# Nanobody design against a GNAT family acetyltransferase

This site asks a binder to cover exposed leucines while accommodating the charged groups around them, mostly carboxylates, which are costly to strip of water. It lies on the N-acetylglutamate synthase-like GNAT family acetyltransferase of Pseudoclavibacter helvolus.

Target: MPELQTHITVTSLSSLEDAAAFREISEAWISRLFSVTADDRRLLDDPLGEILEPGGDVLLARAESGGVLGCVALLPYGEGVFELAKMGVSPEAQGAGVGRRLVAAAIERAPQLGGRVVFLGSHSTLLPALHLYETAGFTRITREQLPVADYYARADTFMRLELG

Starting nanobody: QVQLVESGGGLVQAGGSLRLSCAASGYTLSTGMTGWYRQAPGKERELVAGIYSRISLTYYADSVKGRFTISRDNAKNTVYLQMNSLKPEDTAVYYCAARTRSFRGKIYWGQGTQVTVSS

Predicted complex (target, then binder):
């Protein structure tokens, strides 16, 4: 595996320094597709209060040097429903399997948080991400099958993973 | 109806102390996150200190660590900010905020209290 020569660890967000890294990576991905929404700003400004306190998590992939290579959030909608969101990998770490490591860690983490189902919204033009999710066991669903009433208009592809 | 009422602001000399209070009605502060934010003229509002009830975390911004202490009196449904060794750069409007523990829950804000630190 490519990362046998590079040690990548995945840990939960636990500091303001972690929060700043999460914000920077997430803003870069959102800005490439769309403008940052008010809801996005709220989550990125205080992930401890908006994500962790309600029972979710934010996972950060780190190099041996301590640098953050990527992130993903598990947003806690309640009743065991989680959204896998804010997935991002720094440009310098592309191709090193960071995204795969983050998705695997999120799938392992969600049941520990009481998760029964993880869903996500993505875009049909993001082929590498969609392949990654499919390989990890996510299956396609329609917008009407989402466990939430309103979801970002900019998303056109939806997936779900049952955990138990 | 939820209300957060701050008090304790004012003018103080550098090196001095103030204690801010935030009394809540219509909402129980211990059920979620409670914090103090501040906004200086021309700057963005920033989190100064927070109590995260579920994850059992008390947080301070680097600029105030060792000088400020947040605390909560659940019986009085009141959160406090003890501010010691105040500096002119602490001058700002200080806001109490409370967030429900539910995802995308409401954020309640007080009207703010002015703290001015003179040299």

Structures and binding effects alike come from computational prediction, not measurement. Numbering is sequential along each chain, not by an antibody scheme. Each step changes the template, meaning the best nanobody so far.

1. Serine 53 to arginine in CDR2 accompanies arginine 104 to phenylalanine in CDR3. Ser53's backbone hydrogen-bonds to target Glu53, while Arg104 grazes target Arg42, Tyr77 and Tyr152. Computed binding goes down sharply. No reliable pose emerges, and neither change can be singled out.

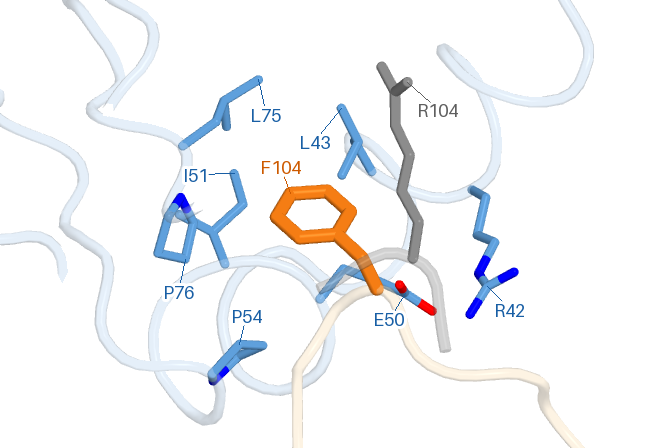
Arginine 104 (old side chain, gray) to phenylalanine (new, orange), overlaid on the template's pose near target Arg42 and Leu43 (blue). Only one of the repeated predictions is pictured each time, with dashes for its possible hydrogen bonds; the description keeps to bonds found in a majority of the models.

2. Serine 53 to alanine comes with tyrosine 59 to leucine, also in CDR2. The old residues touch target Glu53 and Leu16, respectively. Computed binding holds level, so the template stays. Ala53 keeps the backbone bond, Leu59 reaches target Leu48 besides Leu16, and binder Arg104 hydrogen-bonds to target Tyr77. The serine hydroxyl seems dispensable.

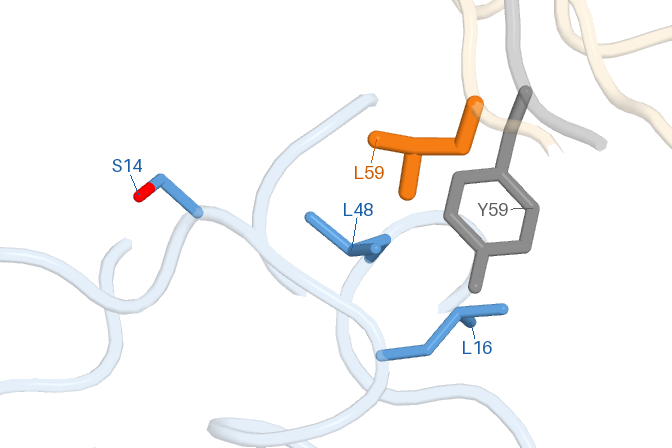
Tyrosine 59 to leucine, with target Ser14, Leu16 and Leu48.

3. In CDR3, arginine 99 to isoleucine joins phenylalanine 103 to alanine. Arg99 forms salt bridges with target Asp46 and Glu50; Phe103 rests against target Leu43, Leu75, Pro76 and Tyr77. The predicted loss is large, and the nanobody cannot be placed confidently. Removing the charge, the ring or both could be responsible.

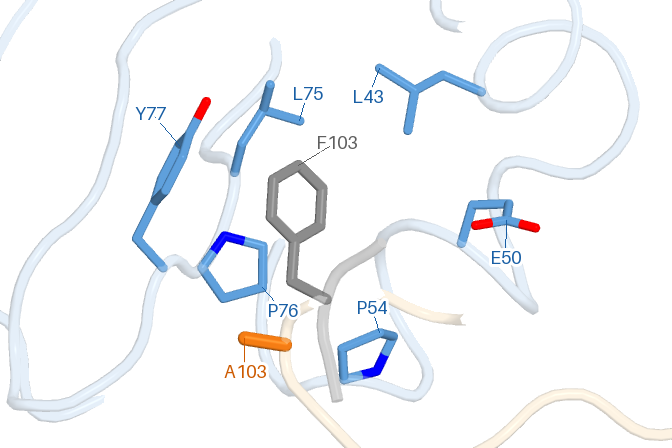
Phenylalanine 103 to alanine, overlaid on the template's pose near target Leu75, Pro76 and Tyr77.

4. Arginine 99 to lysine alters the cation paired with target Asp46 and Glu50. Computed binding goes up substantially, and this becomes the template. Lys99 keeps both salt bridges but stops packing against Asp46. Binder Arg54 trades contact with target Gly55 for a hydrogen bond to the Glu53 backbone. The compact ammonium group may fit these carboxylates better than a broad guanidinium.

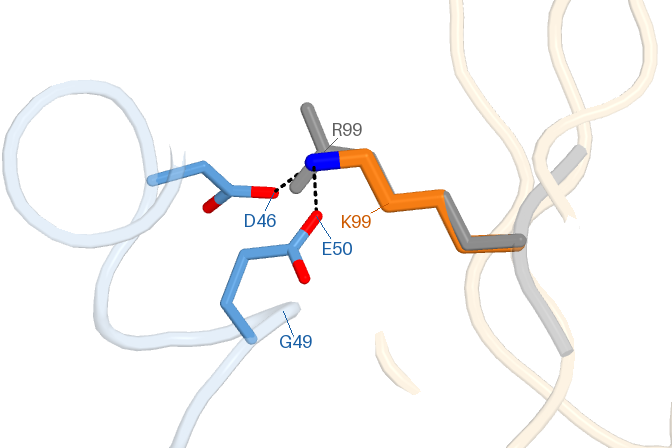
Arginine 99 to lysine, with target Asp46, Gly49 and Glu50.

5. Isoleucine 107 to leucine reshapes a CDR3 side chain lying against target Arg42. A predicted loss follows. Leu107 only brushes Arg42, and binder Arg54 loses its new bond. Isoleucine's branch near the backbone probably fills this space better.

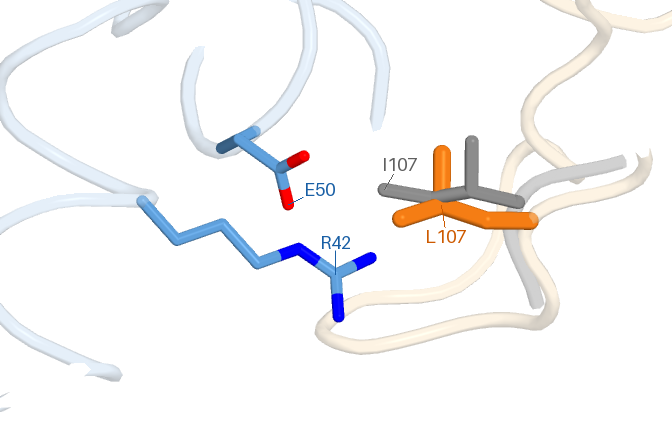
Isoleucine 107 to leucine, with target Arg42 and Glu50.

6. Phenylalanine 103 to isoleucine is paired with glycine 105 to tryptophan in CDR3. Phe103 covers target Leu75 through Tyr77, and Gly105's backbone hydrogen-bonds to target Arg42. Computed binding goes down steeply, leaving no trustworthy pose. Lost ring packing and crowding by tryptophan are both plausible causes.

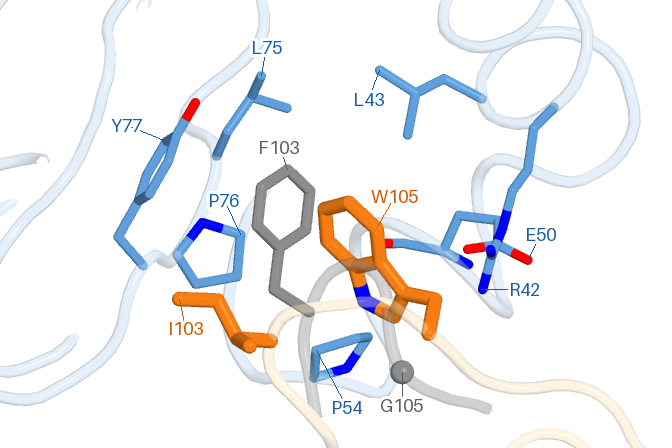
Phenylalanine 103 to isoleucine and glycine 105 to tryptophan, overlaid on the template's pose near target Arg42 and Tyr77.

7. Glycine 32 to glutamate in CDR1 accompanies isoleucine 107 to leucine. Gly32 skims target Glu53, while Ile107 leans on target Arg42. The result is a large predicted loss. Glu32 still skims Glu53, and Leu107 has no lasting contact. Since leucine alone costs less, glutamate likely adds a penalty, perhaps through charge repulsion.

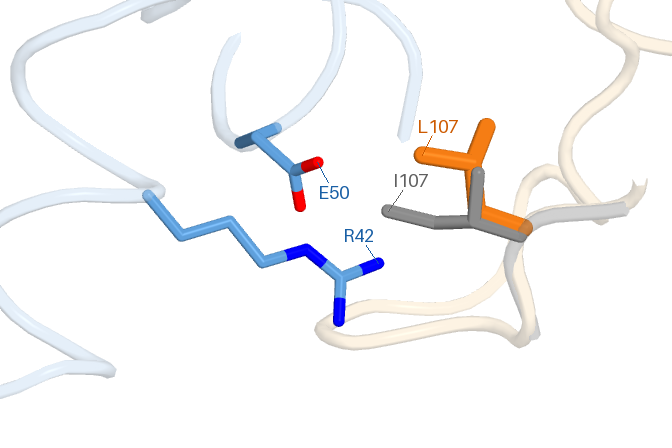
Isoleucine 107 to leucine, beside target Arg42 and Glu50.

8. Phenylalanine 103 to proline replaces the aromatic ring on the target's Leu75 to Tyr77 strand. Computed binding goes down. Pro103 touches target Pro76, Tyr77 and Gly78 but misses Leu75, and binder Tyr52 loses packing against target Glu53. Proline may be too short, or may constrain the loop awkwardly.

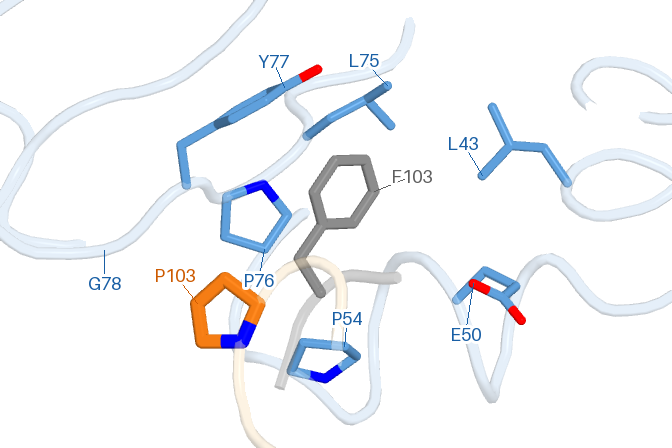
Phenylalanine 103 to proline, with target Leu75 through Gly78.

9. Isoleucine 107 to glutamate puts an acid where hydrocarbon meets target Arg42. This brings a predicted loss. Glu107 keeps the packing and forms a salt bridge with Arg42, but sits close to target Glu50, whose repulsion probably outweighs the new pairing.

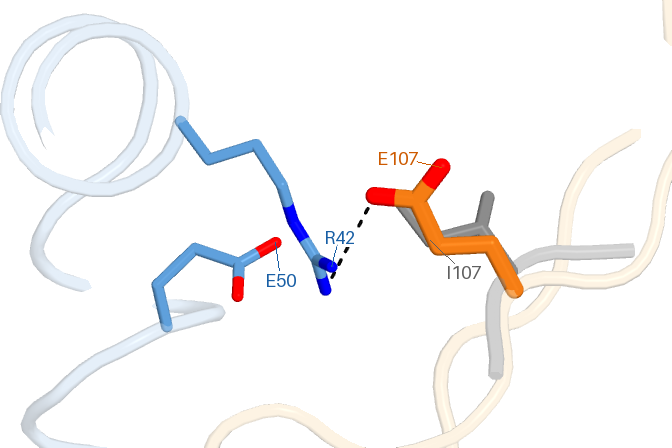
Isoleucine 107 to glutamate, with target Arg42 and Glu50.

10. Arginine 54 to lysine in CDR2 comes with phenylalanine 103 to leucine. Arg54 hydrogen-bonds to the backbone of target Leu52 and Glu53; Phe103 lies on the target strand. Computed binding goes down. Lys54 loses those side-chain bonds, whereas Leu103 keeps the strand contacts and binder Arg101 gains packing against target Glu53. The missing bonds are a likely cause, though the smaller leucine may contribute.

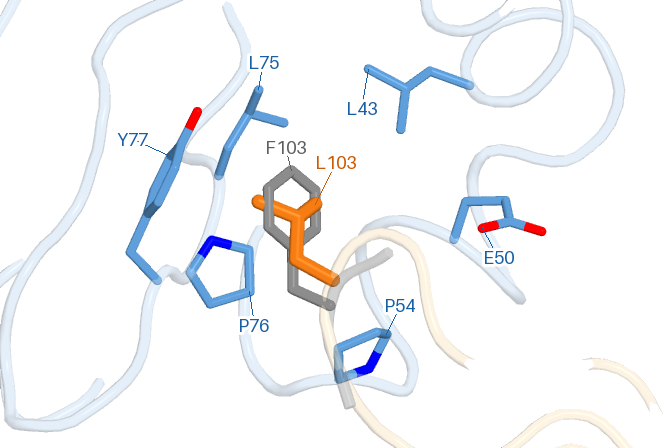
Phenylalanine 103 to leucine, with target Leu75, Pro76 and Tyr77.

11. Tyrosine 59 to phenylalanine removes the hydroxyl from a ring touching target Leu16. Computed binding is essentially unchanged, and the template keeps tyrosine. Phe59 makes the same contact, suggesting that nonpolar surface suffices here.

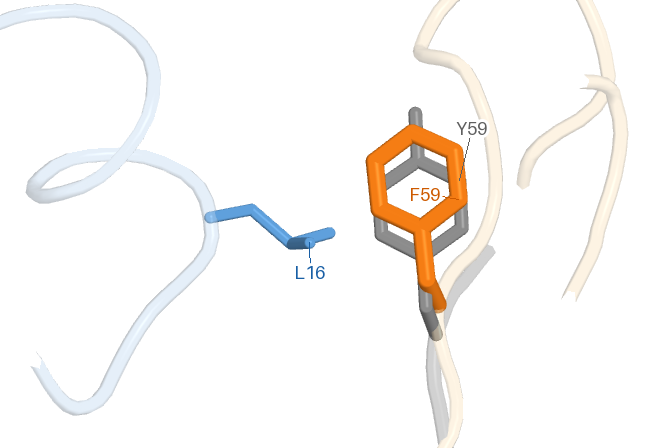
Tyrosine 59 to phenylalanine, with target Leu16.

12. Tyrosine 52 to histidine and isoleucine 55 to histidine both fall in CDR2. Tyr52 hydrogen-bonds to target Asp46 and also contacts Leu48, Gly49 and Glu53; Ile55 covers target Leu48 and Leu52, its backbone bonding to Glu53. A heavy predicted loss results, without a dependable pose. Polar imidazoles may suit these leucines poorly, but the changes cannot be separated.

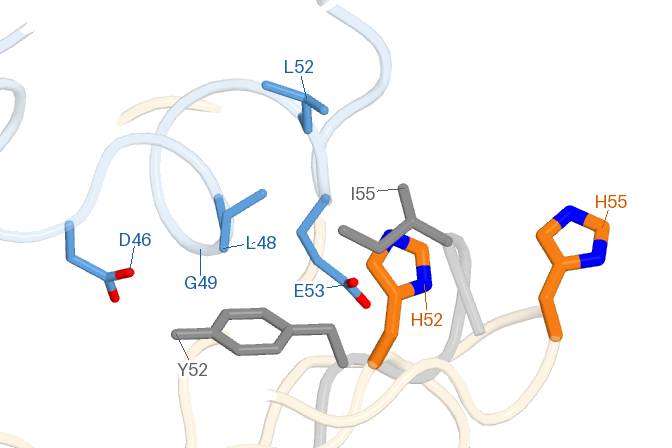
Tyrosine 52 and isoleucine 55 to histidine, overlaid on the template's pose near target Asp46, Leu48 and Leu52.

13. Glycine 105 to glutamate adds a side chain where the backbone bonds to target Arg42. Computed binding goes down. That bond survives, although binder Tyr52 loses packing against target Glu53. The local contacts do not explain the result; glycine's conformational freedom may matter.

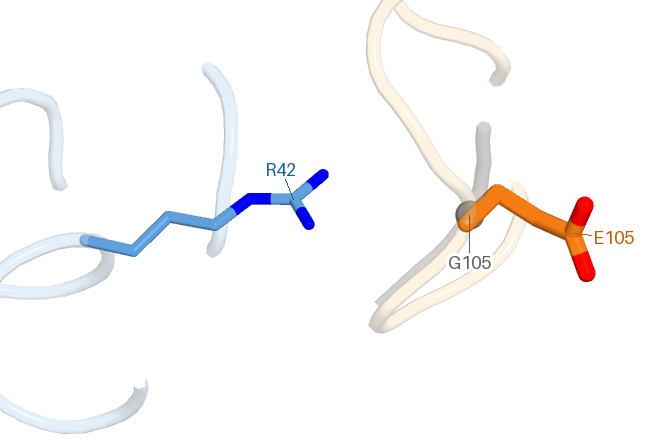
Glycine 105 to glutamate, with target Arg42.

14. Leucine 57 to methionine joins threonine 58 to isoleucine in CDR2. In the template, Leu57 only grazes target Ser14 and Leu48, and Thr58 has no persistent partner. A predicted gain makes this the new template. Met57 settles against Leu48, while Ile58 remains without steady contact. Methionine's flexible reach is a plausible reason, though Ile58 could act indirectly.

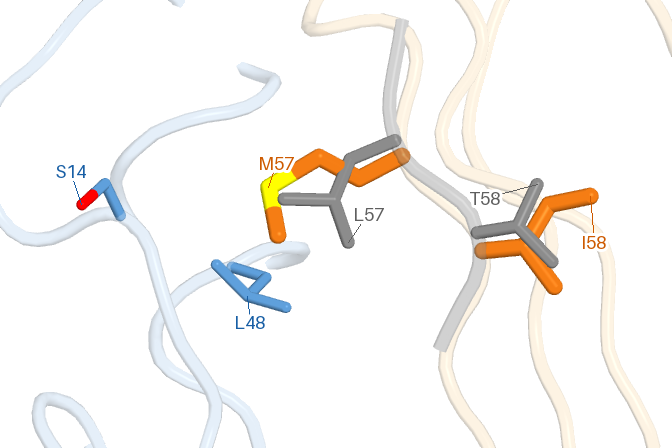
Leucine 57 to methionine and threonine 58 to isoleucine, with target Ser14 and Leu48.

15. Serine 102 to glycine accompanies arginine 104 to leucine in CDR3. Ser102 lightly touches target Pro54, and Arg104 brushes target Asp39, Arg42 and Tyr77. Computed binding goes far down, even though Leu104 packs against Asp39 and Arg42 and Gly102 stays near Pro54. The contacts leave this unexplained; a looser loop or reduced positive charge might be responsible.

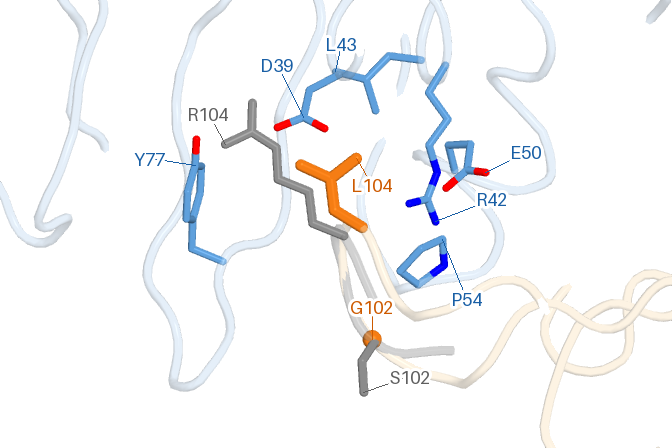
Serine 102 to glycine and arginine 104 to leucine, with target Asp39, Arg42 and Pro54.

16. Tyrosine 52 to asparagine comes with serine 102 to glutamine. Tyr52 bonds to target Asp46 and lies over Leu48 and Gly49; Ser102 skims target Pro54. The outcome is a predicted loss. Asn52 instead bonds to the target's Leu48 backbone and touches Glu53, while Gln102 remains peripheral. Binder Ile55 leaves Leu48, although binder Met33, Arg54 and Met57 gain contacts. Losing the ring and its Asp46 bond probably matters, but that change is not isolated.

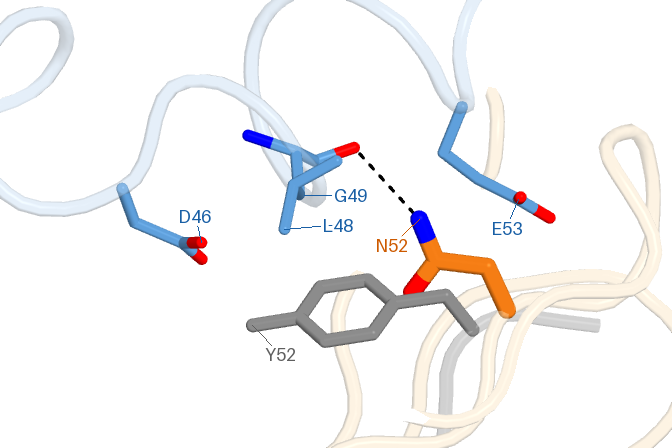
Tyrosine 52 to asparagine, with target Asp46, Leu48, Gly49 and Glu53.

The best design comes from step 14 and carries arginine 99 to lysine, leucine 57 to methionine and threonine 58 to isoleucine. Its interface is confidently modelled, with a large predicted gain over the start.

Final nanobody: QVQLVESGGGLVQAGGSLRLSCAASGYTLSTGMTGWYRQAPGKERELVAGIYSRISMIYYADSVKGRFTISRDNAKNTVYLQMNSLKPEDTAVYYCAAKTRSFRGKIYWGQGTQVTVSS

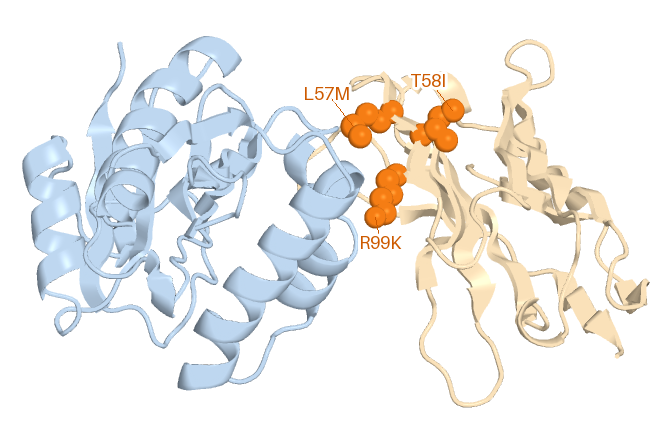
The final complex, with the target pale blue, the nanobody pale orange and changed side chains as orange spheres.

The predictions favor a cation at binder position 99, lysine over arginine, facing target Asp46 and Glu50. In CDR2 they favor Tyr52 bonding to target Asp46, Arg54 bonding to the target backbone, and main-chain bonds from positions 53 to 55 to target Glu53. Nonpolar Ile55 and Met57, the latter tested only alongside Ile58, cover target Leu48, while position 59 accepts tyrosine or phenylalanine against target Leu16.

In CDR3 they favor aromatic Phe103 on the target strand, with small Gly105 and branched Ile107 at target Arg42. They argue against acids at binder positions 32, 105 and 107, and for caution with binder Arg104: its contacts are light, yet both paired changes that replace it bring large predicted losses.